# An acidic helix on an arginine-rich surface

## The surface and the starting binder

We begin on the target's side. The patch to be covered is strongly basic: arginines reach out from a helix and from neighboring strands. Beside them lies a quieter region, with a leucine on a strand edge and small alanine and glycine residues in nearby loops. The target is a conserved protein of the DIM6/NTAB family from Actinomycetes, and the binder is a 92-residue minibinder. Nothing here comes from the bench: the structures are models, and every change in binding is a prediction, not a measurement.

Target sequence: MVTNDVATEIETDRDSSDVQPERGTDLDGPEPQDAADDVRFRLLMAGFPTGVTVISTLGRGQAPMGMTCSALCSVSLGPPTLLACLRAGSPTLAAIRRRRVFAVNLLHEAAQPVAELFGSGAPDRFDRVRWRIEPSWGVPVLFDDVHAVARCRVVDSKLVGDHRVVFGEVTHIRHYAEIRSPLMYGRRRYAGWPAG

Starting binder sequence: MTLEEYKKLTREEIRDEVKLFLEDLSEMENASPSVRAFIENQPLLKNLTSAKKEDGIYYFYDKDLNEVIEVPEEDLEEFVEEKVEEVLKEIK

Co-folded model of the target and the binder:
Amino acid sequence: MVTNDVATEIETDRDSSDVQPERGTDLDGPEPQDAADDVRFRLLMAGFPTGVTVISTLGRGQAPMGMTCSALCSVSLGPPTLLACLRAGSPTLAAIRRRRVFAVNLLHEAAQPVAELFGSGAPDRFDRVRWRIEPSWGVPVLFDDVHAVARCRVVDSKLVGDHRVVFGEVTHIRHYAEIRSPLMYGRRRYAGWPAG
Amino acid sequence: MTLEEYKKLTREEIRDEVKLFLEDLSEMENASPSVRAFIENQPLLKNLTSAKKEDGIYYFYDKDLNEVIEVPEEDLEEFVEEKVEEVLKEIK
Repeated sequence: MVTNDVATEIETDRDSSDVQPERGTDLDGPEPQDAADDVRFRLLMAGFPTGVTVISTLGRGQAPMGMTCSALCSVSLGPPTLLACLRAGSPTLAAIRRRRVFAVNLLHEAAQPVAELFGSGAPDRFDRVRWRIEPSWGVPVLFDDVHAVARCRVVDSKLVGDHRVVFGEVTHIRHYAEIRSPLMYGRRRYAGWPAG
Repeated sequence: MTLEEYKKLTREEIRDEVKLFLEDLSEMENASPSVRAFIENQPLLKNLTSAKKEDGIYYFYDKDLNEVIEVPEEDLEEFVEEKVEEVLKEIK
């Protein structure tokens, strides 16, 4: 299953079969149906469809690093700034923090397999896609699987819970001439852009 | 990362790891319990157990000295170099 660090459900490393919800009714909190817990939060975010990206950078030894991310937000026009939220402990996040630059690969509608690959953490993921270090950008770009790509410089970040918010100033943008519709993710599944 | 894995790193790579650790430590109050545990289980610099950043100053608690070390933001790179030297001695 492809992972979105904020809205994606990942069940592989957690065995929830042992969960024993034994807490009684909370006498001083919100009604149970309104309580904010992780299950209800994932359900909430599943109803907020997004595009899908692969965030990429270079690790040690010029090794390409990357992970699927749909927790992306436009922050500012002047200067052009976005944010991405990445799971704390992610090797790709660590590489971004060391390198201070990364690419945002905006996946097109036919790139669901790439989204799933980079969400899985497969160690051979860069052997299974076409990519290159873009001249003057200095980061891996998945040029076959995107409708657009941005190069970002890290300007700040903040640890929040189990994710780190990374703010990136957008320094380079490329739109591909053959415009494909974006890949969408919502309600725990992938879809193409609706016909208009 | 294990101590044996640290022995394979260059000085520059160790500096990167030290910087990331010190930043994480200074933000630990904002972290989930599992992320805090990950930070606390770092095998090096175990004398530094908590930190915060306030008004451009880092405050690192050294449990072996039982002291708070104040590091203005502009001095952080020098502090990092000091901790790199400590790590290098520890891993030989």

The binder lays its helix 2 across the arginines. Glu13, Asp16, Glu17, Leu20, Glu23, Asp24 and Glu27 face target residues Arg60, Arg97, Arg98 and Arg164. The helix ends near Asn30, a short loop carries Ala31 and Ser32 past the target's Leu159 and Gly161, and Val35 opens helix 3 against Ala88, Leu159 and Asp162.

## Helix 2 against the arginines

Our first mutant is L20F/D24K/A31I. In the starting binder, Leu20 packs against the target's Arg97 and Arg98, Asp24 forms salt bridges with Arg97 and Arg164, and Ala31 rests on Leu159. Following L20F/D24K/A31I, this binder is predicted to bind the target far more weakly, so the start remains the best design so far. The model no longer settles on a trustworthy pose, so no new contacts can be read. A likely factor is the lysine, whose positive charge would repel the arginines that Asp24 attracts.

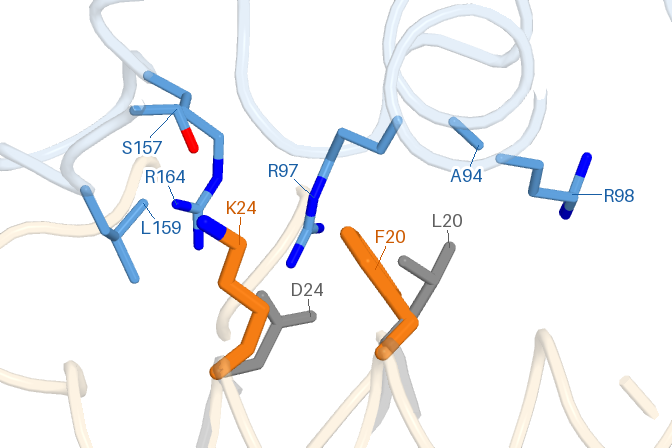
L20F and D24K laid onto the earlier design's pose, with the old side chains gray, the new ones orange, and target residues including Arg97, Arg98 and Arg164 blue. Here and below, any dashes link polar atoms that lie close in one sampled model; some don't hold up in repeat predictions, and the text doesn't count them.

The next mutant, D24Q/A31D, returns to two of those positions. Asp24 still holds Arg97 and Arg164, and Ala31 still sits on Leu159. The predicted outcome of D24Q/A31D for engagement of the target is a large loss, and neither swap is kept. The placement is again too uncertain to interpret. Glutamine is polar but uncharged, so it probably cannot replace aspartate's salt bridges, though A31D may share the blame.

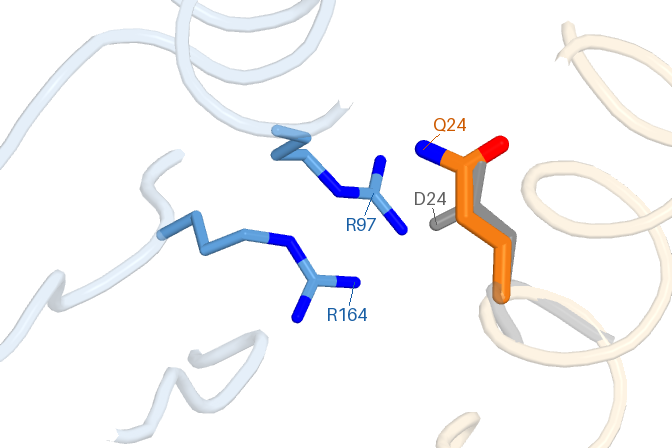
D24Q laid onto the earlier design's pose, beside target residues Arg97 and Arg164.

Now E17N/E23T. Glu17 makes salt bridges with the target's Arg60 and Arg98, while Glu23 makes one with Arg97. The E17N/E23T variant, set against the best design so far, is predicted to be a far weaker binder of the target, and both glutamates stay. The modelled pose is unreliable here too. Both swaps replace an acid with a neutral side chain, which plausibly costs attraction to the arginines.

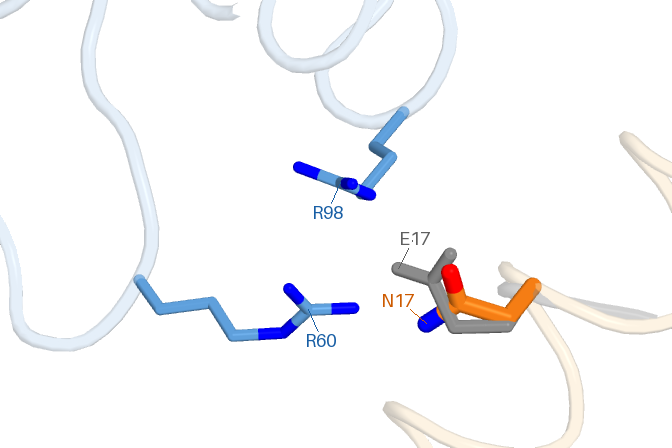
E17N laid onto the earlier design's pose, beside target residues Arg60 and Arg98.

The mutant E17F/L20F/E27D touches three helix positions. Besides the contacts of Glu17 and Leu20, it alters Glu27, whose side chain hydrogen-bonds to the backbone of the target's Leu159, packs on that leucine, and forms a salt bridge with Arg164. Following E17F/L20F/E27D, this binder is expected to bind much more weakly, and the best design so far is unchanged. With no dependable pose, the three effects cannot be separated. One plausible cost is the lost charge at position 17, since phenylalanine cannot form a salt bridge.

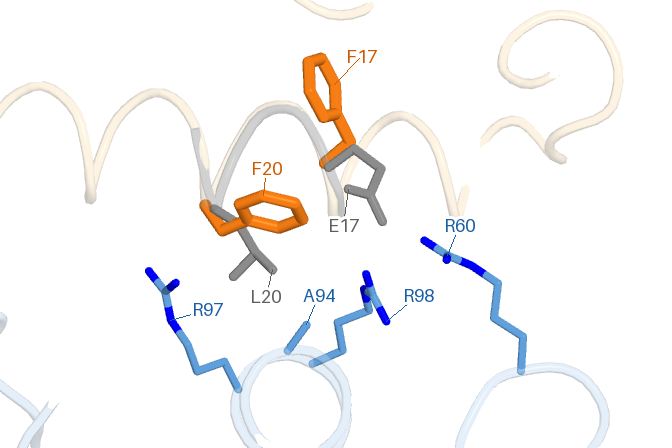
L20F and E17F laid onto the earlier design's pose, near target residues Arg60, Ala94, Arg97 and Arg98.

Next comes D24R/E27D/N30T. Asp24 and Glu27 have the contacts already described, and Asn30 hydrogen-bonds backbone to backbone with the target's Gly161. The predicted outcome of D24R/E27D/N30T for engagement of the target is a large loss, so none of the swaps is carried forward. The pose cannot be trusted. Arginine at position 24 would place positive charge against positive charge, a likely contributor alongside two other changes.

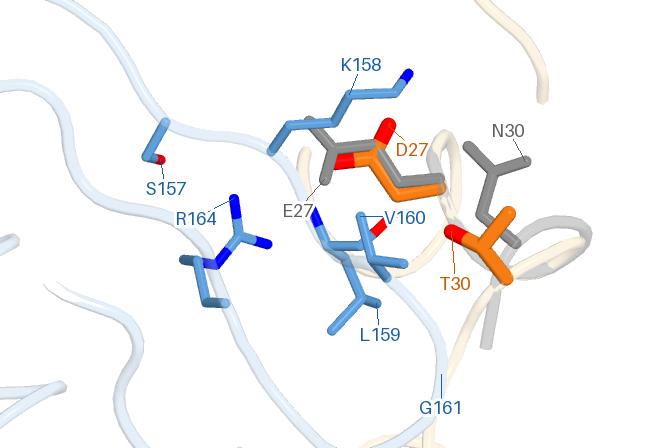
E27D and N30T laid onto the earlier design's pose, near target residues including Leu159, Gly161 and Arg164.

## The loop and helix 3 beside the glycines

We move off the helix with S32L/I39A. Ser32 packs on the target's Gly161 and shares a backbone-to-backbone hydrogen bond with it; Ile39, on helix 3, only grazes Leu159. The S32L/I39A variant, set against the best design so far, is predicted to be a far weaker binder, and the best design stands. No new contacts can be read with confidence. Leucine is bulkier than serine and may fit poorly so close to Gly161, but I39A changes at the same time.

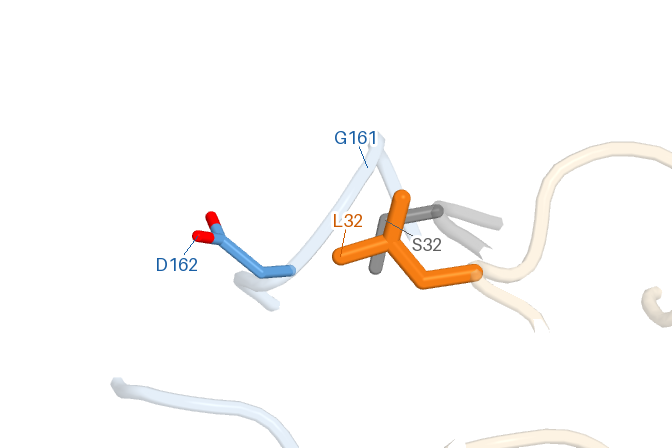
S32L beside target residues Gly161 and Asp162.

The mutant F38M/E67K/D75N works mostly away from the target. Phe38 on helix 3, Glu67 on strand 3 and Asp75 on helix 4 all lack a steady target contact. Following F38M/E67K/D75N, this binder is predicted to bind the target more strongly, and all three swaps enter the best design so far. Met38 now packs on the target's Gly89, while Lys67 and Asn75 still touch nothing there. Methionine's flexible, nonpolar side chain may suit this spot, but the swaps came together, so the gain cannot be assigned to it.

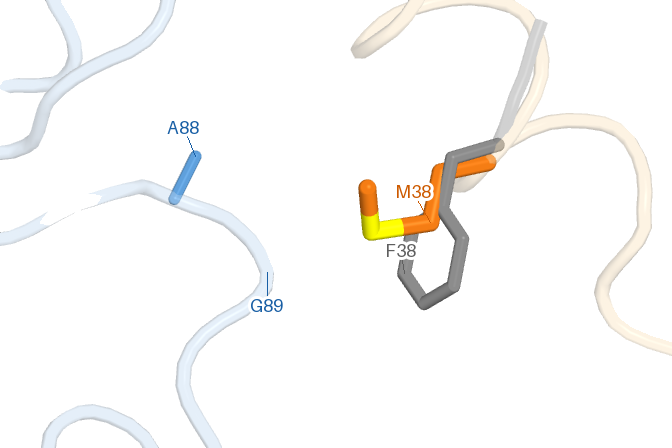
F38M beside target residues Ala88 and Gly89.

On that new background comes E27W/I39F. Glu27 still bonds to Leu159 and Arg164, and Ile39 still sits at the margin of Leu159. The predicted outcome of E27W/I39F for engagement of the target is a large loss, and both swaps are dropped. This time the pose is readable: Trp27 packs on Lys158 and Leu159, Phe39 has no steady contact, and Glu23 picks up Ser157 and Arg164. Tryptophan keeps the packing but has no charge to offer Arg164, which may be part of the cost.

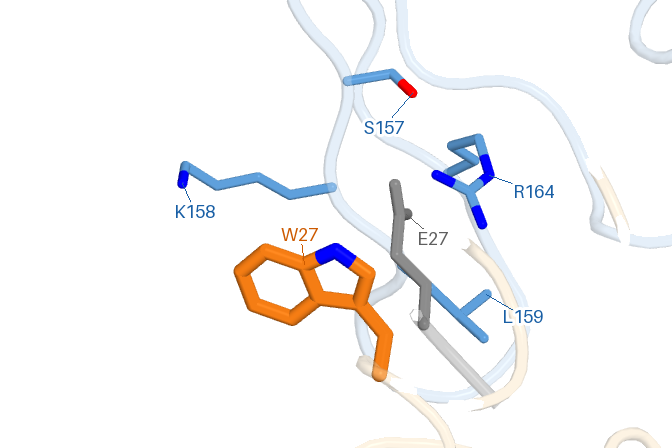
E27W beside target residues Ser157, Lys158, Leu159 and Arg164.

## The front of helix 2 and the outlying positions

D16E/E17D/E70A trades one acid for another at two neighboring sites and removes a third acid elsewhere. Asp16 packs on the target's Arg98, Glu17 bridges Arg60 and Arg98, and Glu70 on strand 3 touches nothing on the target. The D16E/E17D/E70A variant, set against the best design so far, is predicted to be an equivalent binder, so the best design keeps its original residues. Glu16 adds a salt bridge with Arg60, and Asp17 retains both of its own, while Glu13 loses its bridge to Arg60 and Glu27 its hydrogen bond to Leu159. Preserved negative charge at 16 and 17 probably helps explain the small effect.

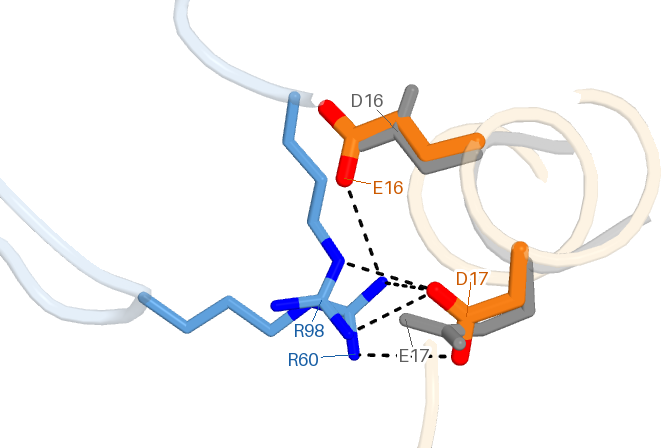
E17D and D16E beside target residues Arg60 and Arg98.

V68T/E81D lies outside the interface altogether: neither Val68 on strand 3 nor Glu81 on helix 4 has a steady target contact. Following V68T/E81D, this binder is predicted to bind about as strongly as before, and neither swap is adopted. Thr68 and Asp81 make no target contacts either, which fits the result.

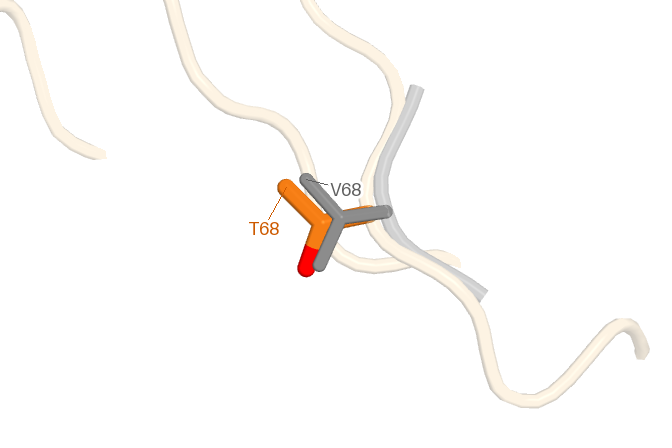
V68T, with no target residue close enough to be drawn.

## Across the helix, the loop and helix 3

E13Q/E27K/A31D returns to the contact surface. Glu13 packs on the target's Arg60 and forms a salt bridge with it, Glu27 engages Leu159 and Arg164, and Ala31 rests on Leu159. The predicted outcome of E13Q/E27K/A31D for engagement of the target is a large loss, and the best design so far remains in place. The model gives no reliable pose. Lysine at 27 would probably repel Arg164, where glutamate attracts it.

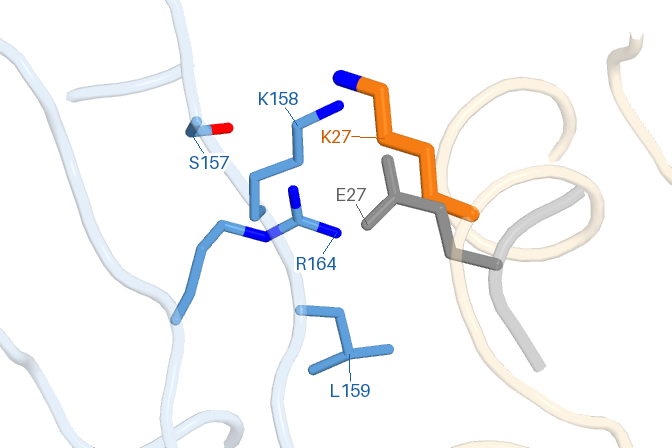
E27K laid onto the earlier design's pose, beside target residues including Leu159 and Arg164.

Next is L9I/E23V/V35E. Leu9 only skims the target's Arg60, Glu23 pairs with Arg97, and Val35 packs on Ala88, Leu159 and Asp162. The L9I/E23V/V35E variant, set against the best design so far, is predicted to be a far weaker binder, and nothing is kept. Its pose is too doubtful to read. Glutamate at 35 likely suits a partly nonpolar pocket less well than valine, although E23V also removes a useful charge.

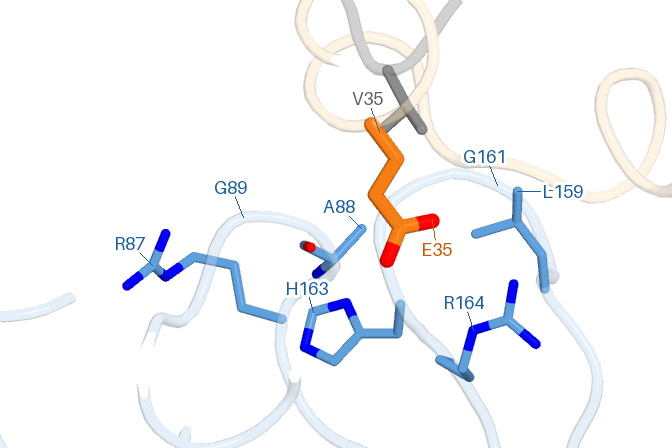
V35E laid onto the earlier design's pose, near target residues including Ala88, Gly89 and Leu159.

E27W now appears with a different partner, in E27W/A31T. Glu27 has its familiar contacts with Leu159 and Arg164, and Ala31 packs on the same leucine. Following E27W/A31T, this binder is predicted to bind far more weakly, and both original residues stay. No confident contacts emerge. As before, tryptophan cannot supply the charge that pairs with Arg164, though A31T may matter too.

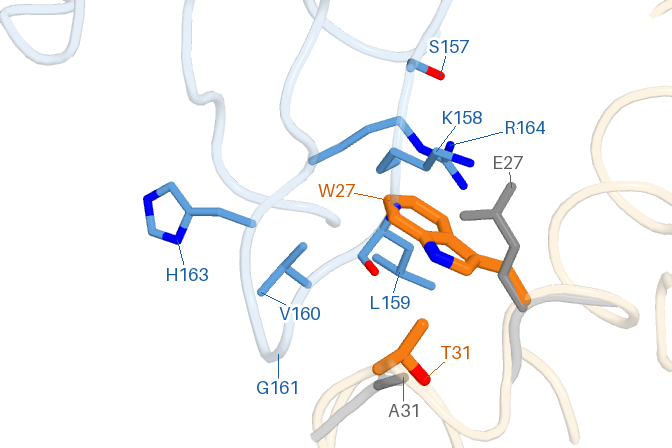
E27W and A31T laid onto the earlier design's pose, near target residues including Leu159, Gly161 and Arg164.

E17D/V68T combines two swaps we have met in other company. Glu17 bridges the target's Arg60 and Arg98; Val68 makes no steady contact. The predicted outcome of E17D/V68T for engagement of the target is an improvement, and both swaps join the best design so far. Asp17 keeps both salt bridges, Glu23 gains one with Arg164, and Glu13 loses its bridge to Arg60. The added bridge may help, but the contacts do not settle which swap matters.

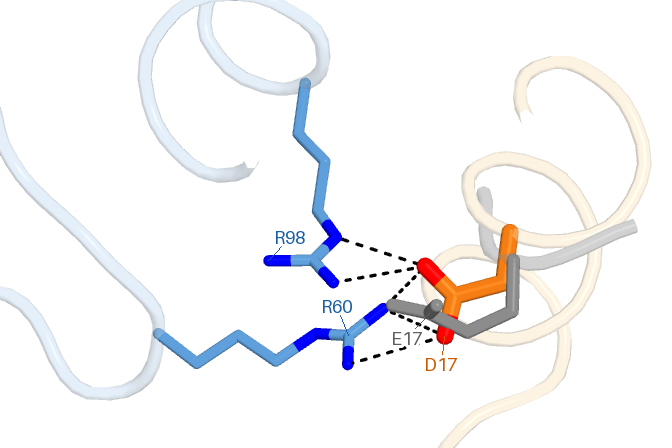
E17D beside target residues Arg60 and Arg98.

D17E/A31L/D64I restores glutamate at 17 and changes two loop residues. Asp17 bridges Arg60 and Arg98, Ala31 packs on Leu159, and Asp64 has no steady target contact. The D17E/A31L/D64I variant, set against the best design so far, is predicted to be a far weaker binder, so Asp17, Ala31 and Asp64 stay. Glu17 keeps both bridges, Glu13 regains its own, and Leu31 still packs on Leu159. But Ser32 loses its packing on Gly161, Val35 on Leu159, and Met38 on Ala88. The larger leucine may disturb these neighbors.

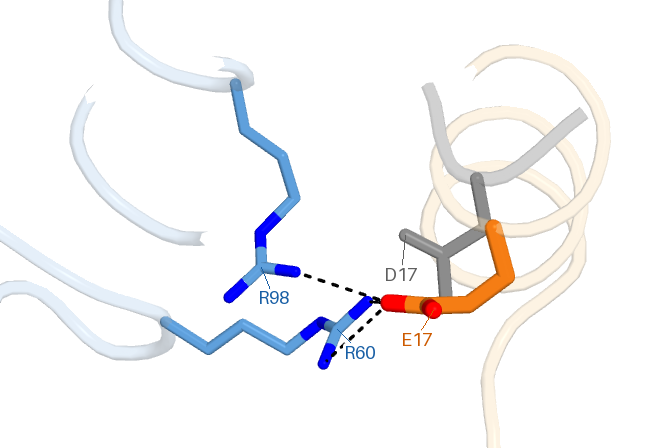
D17E beside target residues Arg60 and Arg98.

The overall best is therefore the design carrying E17D, F38M, E67K, V68T and D75N, predicted to bind better than the start.

Final binder sequence: MTLEEYKKLTREEIRDDVKLFLEDLSEMENASPSVRAMIENQPLLKNLTSAKKEDGIYYFYDKDLNKTIEVPEENLEEFVEEKVEEVLKEIK

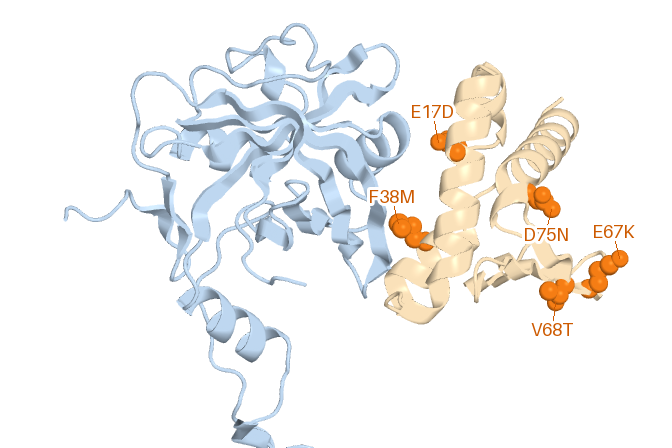
The whole final complex, with the target pale blue, the binder pale orange, and the side chains that differ from the start shown as orange spheres.

## What this target wants from a binder

The predictions favor a row of acids on helix 2, facing the target's arginines. Positions 17, 23, 24 and 27 carry salt bridges in the final model, and every mutant that puts a neutral or positive side chain at any of them is predicted to be far weaker. Each had other swaps alongside, so the pattern is stronger than any single case. Position 17 accepts aspartate or glutamate, and 16 also seems to tolerate either. At 27, glutamate is the safer choice; aspartate was tried only in losing combinations. Glu13 also sits on Arg60, but its salt bridge comes and goes without tracking the outcome.

Between the acids, Leu20 packs on Arg97, and phenylalanine there appears only in weaker mutants. Around the turn, the predictions favor small residues: alanine at 31, where every replacement tried accompanies a large loss, and serine at 32. Asn30 adds a backbone bond to Gly161. On helix 3, valine at 35 and methionine at 38 offer nonpolar contact near Ala88.

What to avoid, then, is positive charge facing the arginines, loss of the acids that hold them, and bulk or charge in the tight turn. Swaps far from the target are harder to judge: some traveled with improvements, but none was tested alone.